Biochemist: The target is a tetratricopeptide repeat protein from Bacteria, and the binder is a nanobody.
Target sequence: MKNELLSQKIVDFTQKAKALMLNGNYQASINKYKEALDLLGEKAMNSKYAVMLFSGIGEIYFLQKKWEDALEYYGYAVNSDGGLGEPLIHLRLGQLRFELGHIEKAKDELLRAYMGGGDLMFKGEDPKYFQIICEIVCKASST
Starting nanobody, our first parent sequence: DVQLQASGGGSVQAGGSLRLSCVASQNSSSFFAMGWYRQVPGSQRERVALIAGGYEMYAGSVEGRFTISRDNAKNSIYLQMNNLKPEDSAVYYCRATTSREYWGQGTQVTVSS

Modelled complex:
Amino acid sequence: MKNELLSQKIVDFTQKAKALMLNGNYQASINKYKEALDLLGEKAMNSKYAVMLFSGIGEIYFLQKKWEDALEYYGYAVNSDGGLGEPLIHLRLGQLRFELGHIEKAKDELLRAYMGGGDLMFKGEDPKYFQIICEIVCKASST
Amino acid sequence: DVQLQASGGGSVQAGGSLRLSCVASQNSSSFFAMGWYRQVPGSQRERVALIAGGYEMYAGSVEGRFTISRDNAKNSIYLQMNNLKPEDSAVYYCRATTSREYWGQGTQVTVSS
């Protein structure tokens, strides 16, 4: 009962946050995600919702090209339970490191995304991100 | 509420080193992150360094010179500041992040030419 009520409230907050984001109400969307985090309290980092909530905020900052703020929240996501090794998180960390001029760190993160999710992780993304790892992964594909 | 106490500021000549400390007075390991910000009078606070578990980020102007670290047993973070420059002079604030942000009172760092 308590866990089901909590789950329903998190879903409700997340649905509202996504609707706000789609309407361009970015700060209101972020605030709604933060309300969900506040509901989780001290257990937020170890919650099964943490990766989704932090990535939600990170994505809103990413869409606005607010690279440092996005990097902070995707950093929280990767440090949350189930975050390390998640290909989408590593893709975003790599893209953010690239945009901030941290090229060696960007390569490391983009390689982690590739190793976890393959070519599909880069479909629809700016080709510049894949280009910086191609010397490693494109060479490996030659047989 | 989380209370933070920053210390270790002081005056040094350019090229010198300082080590800042920040201790959380409350017994919580639930922080998303802890970090250091700095502010010169009349300017906005700027992010200097952040640590979230093993994840670290630094401002470009301090990368390679500053190192953030965390001692979970003491609820503390540290900032090792090497090769200090006059432009590093500021009040340095510790921040802890949960769903809310908590700030320490700050510690002055002054780097003379």
Structures and binding effects alike are computed, judged in silico by how a model rates the interface, and none of them is measured.

Biochemist: Take F32I first, counting residues sequentially along each chain. F32 sits in CDR1 and packs against the target's L37, A44, M45, F54 and Y76. What does isoleucine do there?

Structural biologist: The mutant is less likely to bind, by the model. I32 still reaches M45, F54 and Y76 but loses L37 and A44. Nearby, A52 loses its backbone hydrogen bond to the target's N79. Probably the smaller, non-aromatic side chain fills this greasy patch less completely. The parent sequence stays as it was.

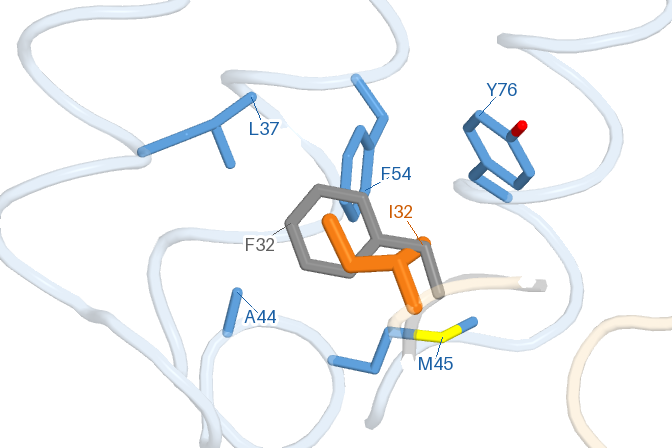
Close-up of F32I, with the old side chain in gray, the new one in orange and the target's L37, A44, M45, F54 and Y76 in blue. Throughout, dashed lines are the polar contacts of just the one model drawn; some don't hold up in repeat predictions, and the text doesn't count them.

Biochemist: Next is A52R, in CDR2. A52 packs against the target's Y76, and its backbone hydrogen-bonds to N79.

Structural biologist: The predicted effect is negative. R52 keeps Y76 and adds M45, but the backbone bond to N79 disappears, and T97 in CDR3 loses its contact with Y76. A long, charged side chain may simply be too bulky for this spot. The swap is dropped.

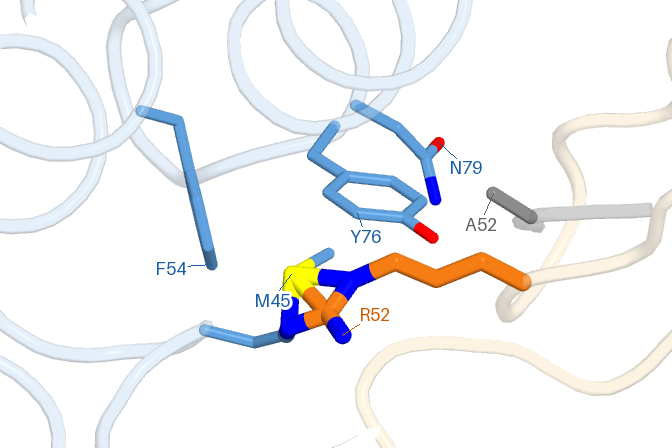
Close-up of A52R, with the target's M45, F54, Y76 and N79.

Biochemist: Same position, different swap: A52S.

Structural biologist: This mutant is more likely to bind, by the model, and S52 enters the parent sequence. Serine keeps both the Y76 contact and the backbone bond to N79, and adds a side-chain hydrogen bond to N79. The binder's R100 also gains a salt bridge with the target's D38. Serine is small yet polar, which plausibly suits a site beside an asparagine.

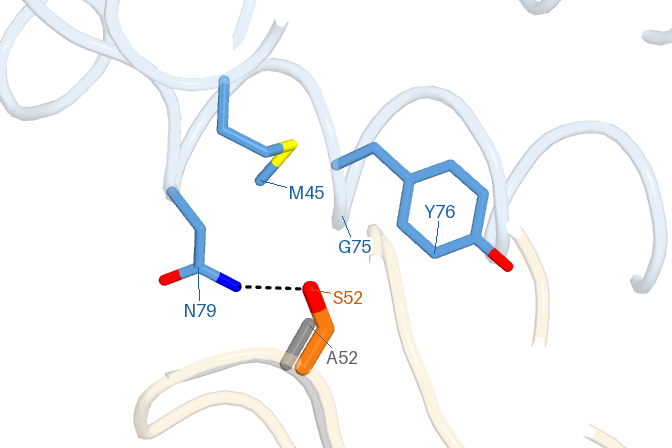
Close-up of A52S, with the target's M45, G75, Y76 and N79.

Biochemist: Now S30D in CDR1. S30 rests against E42, in a loop of the target.

Structural biologist: Binding becomes less likely, by the model. D30 still touches E42, but now sets one negative charge near another, and repulsion is the likely cost. The R100 salt bridge with D38 is lost too. S30 stays.

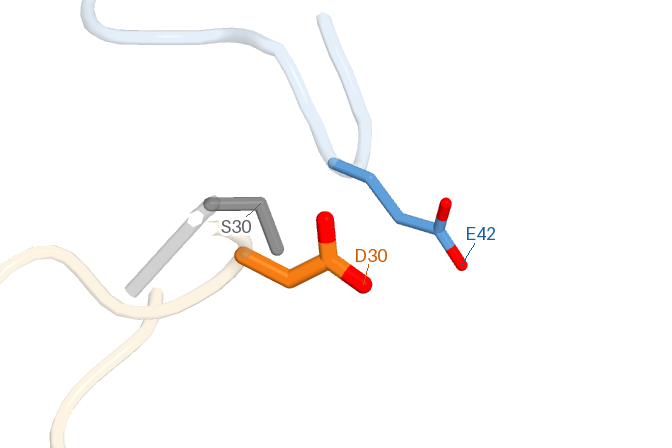
Close-up of S30D, with the target's E42.

Biochemist: Three swaps come together here: F32Y + M57P + T97E. F32 fills the patch we discussed, M57 in CDR2 packs against the target's L71 and E72, and T97 in CDR3 against Y76.

Structural biologist: The predicted effect is strongly negative, and the parent sequence is unchanged. The modelled binder moves on the target. Y32 keeps L37 and F54 and gains packing and a hydrogen bond with Y73, P57 has no lasting contact, and E97 lies near the target's E72. Those like charges probably hurt, but the three swaps can't be separated.

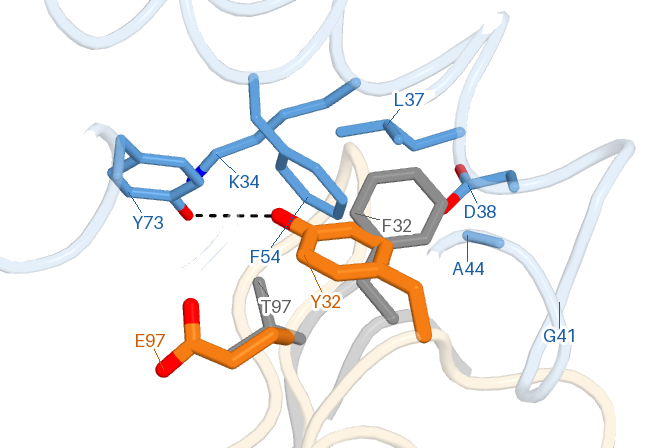
Close-up of F32Y and T97E, the old binder laid onto the new pose, with the target's K34, L37, D38, G41, A44, F54 and Y73.

Biochemist: And G54H + Y55E, both in CDR2? G54 only grazes the target's N79. Y55 packs against L71, G75 and L93 and hydrogen-bonds to R97.

Structural biologist: That pair is less likely to bind, by the model, so neither swap is kept. H54 still only grazes N79, while E55 is left with slight touches on V78, N79 and R97. Glutamate has no aromatic ring to cover the hydrophobic residues, which may be the main loss, though the pair leaves the blame unsettled.

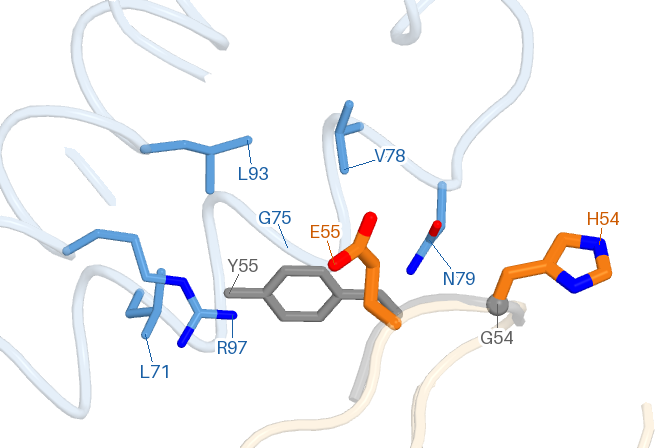
Close-up of Y55E and G54H, with the target's L71, G75, V78, N79, L93 and R97.

Biochemist: A33V is a modest change in size. A33, in CDR1, packs against the target's Y76.

Structural biologist: Even so, the model makes it less likely to bind. V33 keeps Y76, but the whole placement moves: F32 loses A44 and M45 while picking up K34, and S30 lets go of E42. Perhaps the extra bulk has little room here. A33 remains.

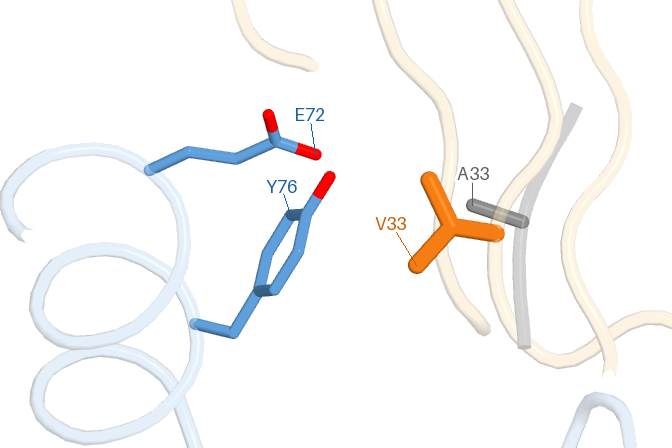
Close-up of A33V, the old binder laid onto the new pose, with the target's E72 and Y76.

Biochemist: The next mutant carries S52K + E56P + R100K. S52 has its Y76 contact and its hydrogen bonds to N79, the backbone of E56 bonds to R97, and R100 forms the salt bridge with D38.

Structural biologist: Much less likely to bind, by the model, and all three swaps are discarded. The model can't place this mutant reliably, so its new contacts can't be read. One candidate reason is that proline lacks the backbone N–H of other residues, but nothing here isolates it.

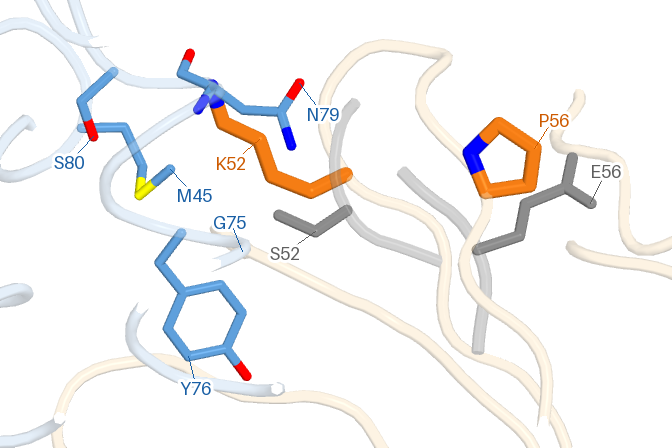
Close-up of S52K and E56P, with the target's M45, G75, Y76, N79 and S80.

Biochemist: Another triple: F32V + Y55S + S99K. The two aromatics have the contacts already described, and S99 in CDR3 packs against the target's L37 and D38, with a hydrogen bond to D38.

Structural biologist: Again a large negative effect is predicted, and again no trustworthy placement emerges. Two aromatic rings vanish at once, which fits the loss of a hydrophobic grip. The share owed to S99K is unknown. The parent sequence carries on unchanged.

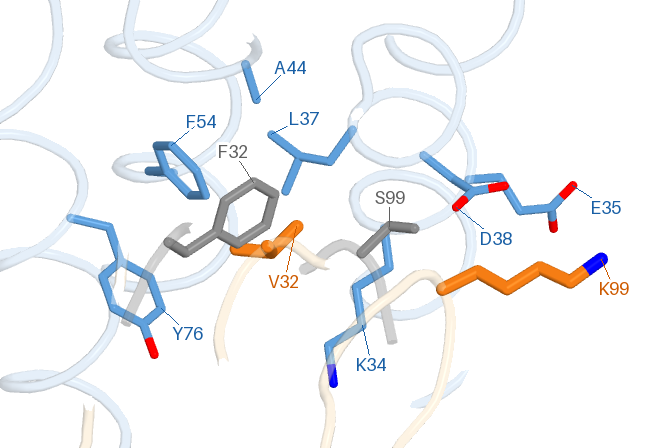
Close-up of F32V and S99K, with the target's K34, E35, L37, D38, A44, F54 and Y76.

Biochemist: Y55A tests that CDR2 tyrosine alone, with its packing on L71, G75 and L93 and its hydrogen bond to R97.

Structural biologist: The mutant is less likely to bind, by the model. A55 keeps no more than a light touch on N79, and the neighbouring E56 loses its backbone bond to R97. With a single swap, the inference is cleaner: the large side chain matters here. Y55 stays in place.

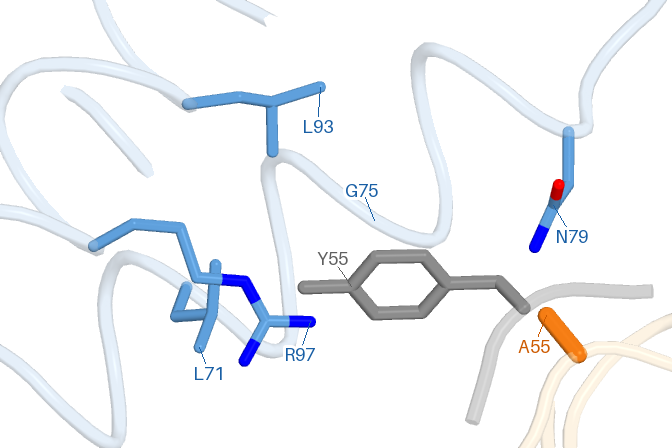
Close-up of Y55A, with the target's L71, G75, N79, L93 and R97.

Biochemist: What about F31W, one aromatic for another? F31 in CDR1 makes only marginal contact with the target's M45.

Structural biologist: The predicted effect is strongly negative, so the swap goes no further. W31 touches M45 just as lightly, and the one listed loss is T97's packing on Y76. Those contacts don't explain so large a drop.

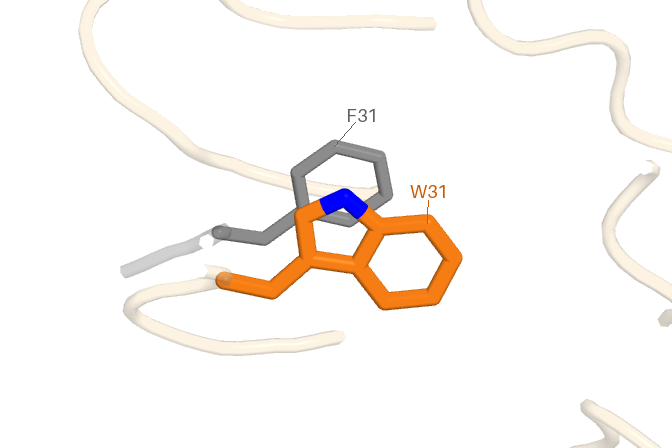
Close-up of F31W, where no target residue is close enough to be drawn.

Biochemist: Then Y55Q + M57A. Y55 is as before, and M57 packs against L71 and E72.

Structural biologist: By the model, this one is much less likely to bind and is set aside. Q55 packs only against N79, and A57 has no lasting contact. R47, a framework residue, loses its salt bridges with the target's E68 and D69, and E56 loses R97. Losing two large side chains probably strips away hydrophobic cover, though the pair can't be split.

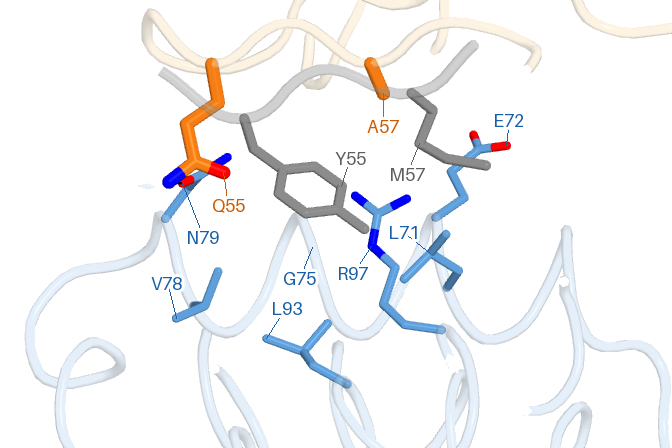
Close-up of Y55Q and M57A, with the target's L71, E72, G75, V78, N79, L93 and R97.

Biochemist: G53V + E56R + S99D combines a CDR2 glycine that grazes N79, the E56 backbone bond to R97, and S99 with its L37 and D38 contacts.

Structural biologist: Strongly negative, by prediction, and the parent sequence holds. V53 still just grazes N79, R56 has only a slight touch on R97, and D99 keeps its packing but now sits near D38, acid beside acid. S52 also loses its hydrogen bonds to N79. Charge repulsion at D38 is a plausible contributor, not a proven one.

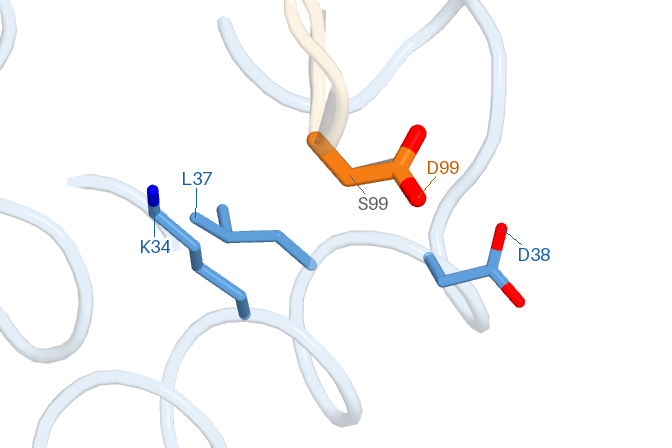
Close-up of S99D, with the target's K34, L37 and D38.

Biochemist: A33V returns, now paired with M57Y. A33 touches Y76, and M57 touches L71 and E72.

Structural biologist: The pair is much less likely to bind, by the model, and isn't adopted. V33 keeps Y76, Y57 finds no lasting contact, and the placement moves, costing F32 its packing on M45 and Y76. Added size at position 33 may again be a problem, but M57Y could share the blame.

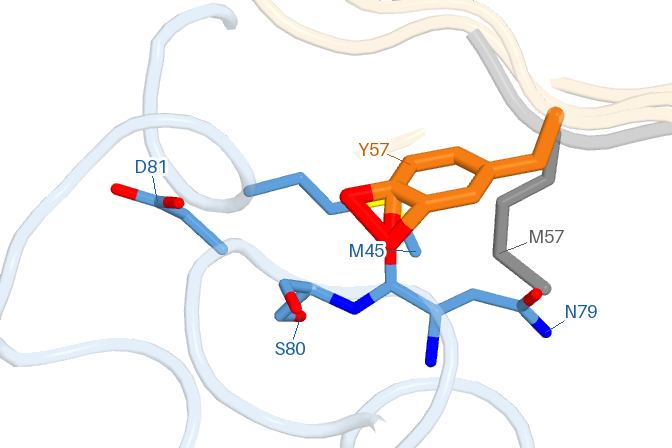
Close-up of M57Y, the old binder laid onto the new pose, with the target's M45, N79, S80 and D81.

Biochemist: Now Y55F + M57F. The first removes the hydroxyl from Y55, which hydrogen-bonds to R97. The second puts a ring where M57 meets L71 and E72.

Structural biologist: The predicted effect is positive, and both swaps join the parent sequence. F55 keeps L71 and G75 but gives up L93 and the bond to R97. F57 packs against E68, L71 and H102. The added aromatic surface may outweigh the lost polar contact, though the pair doesn't show which swap helps.

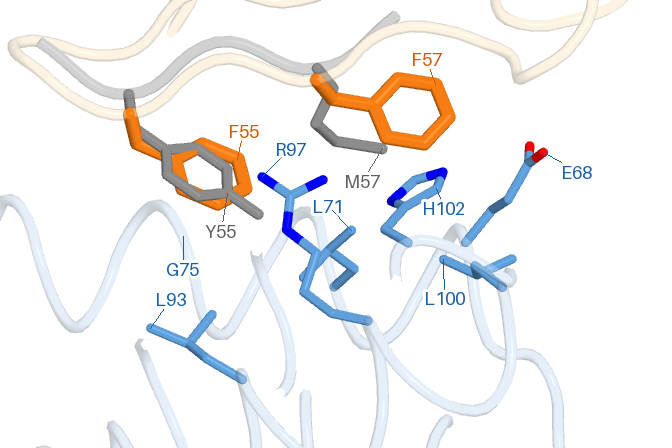
Close-up of Y55F and M57F, with the target's E68, L71, G75, L93, R97, L100 and H102.

Biochemist: G53A + G54T changes both CDR2 glycines, each of which only skims N79.

Structural biologist: Much less likely to bind, by the model, so both glycines stay. That is despite a gain: T54 makes backbone and side-chain hydrogen bonds to N79. Elsewhere F32 loses L37, S52 loses Y76 and F57 loses L71. Side chains may be poorly tolerated at these glycines, and the new bonds don't make up for the lost packing.

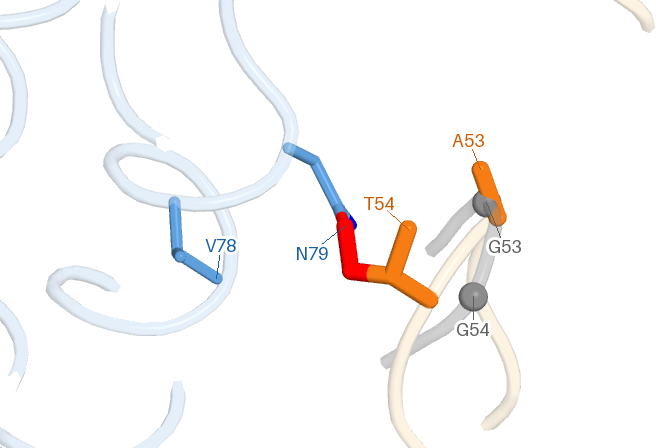
Close-up of G54T and G53A, with the target's V78 and N79.

Biochemist: Next, F32Y + A33G + T97V. F32 has its five-residue patch, and A33 and T97 both pack against Y76.

Structural biologist: More likely to bind, by the model, and all three swaps become part of the parent sequence. Y32 packs against the same five residues, G33 only brushes Y76, and V97 still packs there. The contacts hardly change, so they don't explain the gain, and no single swap can claim it.

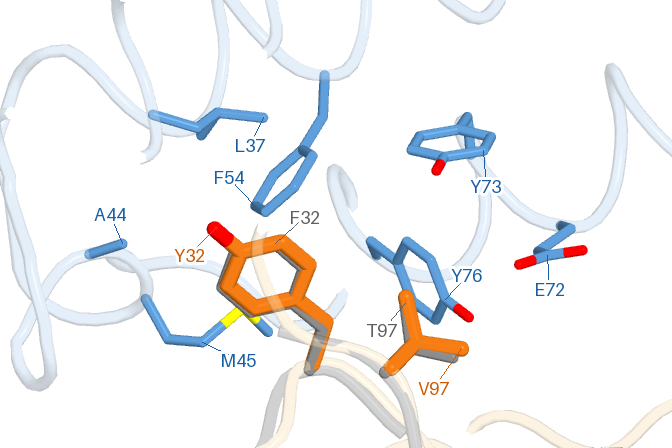
Close-up of F32Y and T97V, with the target's L37, A44, M45, F54, E72, Y73 and Y76.

Biochemist: And L50R + G53L? L50 in CDR2 packs against the target's E72, and G53 skims N79.

Structural biologist: A large negative effect is predicted, and the parent sequence stands. Yet R50 gains a salt bridge with E72 and a hydrogen bond to the backbone of E68, while L53 packs against N79. These added contacts leave the result unexplained.

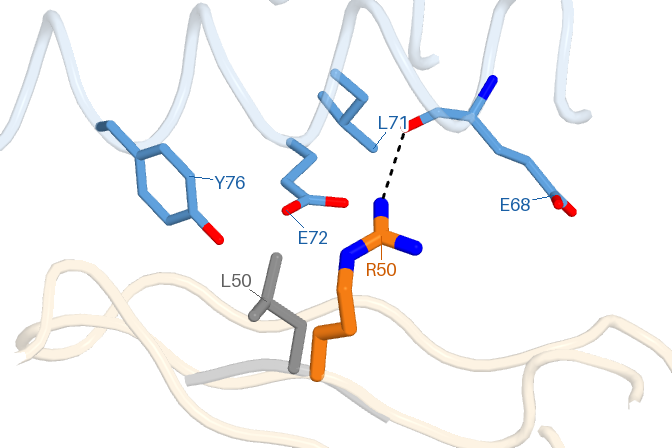
Close-up of L50R, with the target's E68, L71, E72 and Y76.

Biochemist: So which design finishes as the best?

Structural biologist: The one with F32Y, A33G, A52S, Y55F, M57F and T97V together. By the model it is much more likely to bind than the starting nanobody, and its modelled interface is confident.
Final sequence: DVQLQASGGGSVQAGGSLRLSCVASQNSSSFYGMGWYRQVPGSQRERVALISGGFEFYAGSVEGRFTISRDNAKNSIYLQMNNLKPEDSAVYYCRAVTSREYWGQGTQVTVSS

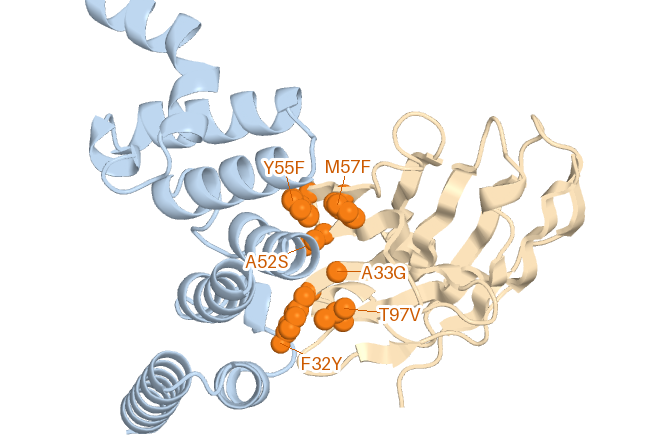
The whole final complex, with the target in pale blue, the binder in pale orange and the side chains that differ from the start as orange spheres.

Biochemist: What does this target want from a binder, then?

Structural biologist: The predictions favor aromatic side chains at 32 and 55. Position 32 faces L37, A44, M45, F54 and Y76, where isoleucine alone does worse. Position 55 covers L71 and G75, where alanine alone does worse. Phenylalanine at 57 also looks good, but only as part of a pair. Small residues suit the sites near Y76: serine at 52 helps by itself, valine at 33 hurts by itself, and glycine at 33 is seen only within a winning trio, as is valine at 97.

Biochemist: And the charges?

Structural biologist: The target's surface is acidic in places. The binder's R47 pairs with E68, D69 and E72, and R95 with E72, while E63 pairs with the target's K105. None of those three is varied, so their value is inferred. New acids are best avoided near E42, on the evidence of S30D alone, and probably near D38 and E72, where the evidence comes from groups. Extra positive charge is no sure remedy, since A52R fails alone and L50R fails in a pair. I'd also leave G53, G54 and E56 alone, though their swaps are never tested singly, and keep F31, even though the contacts don't say why.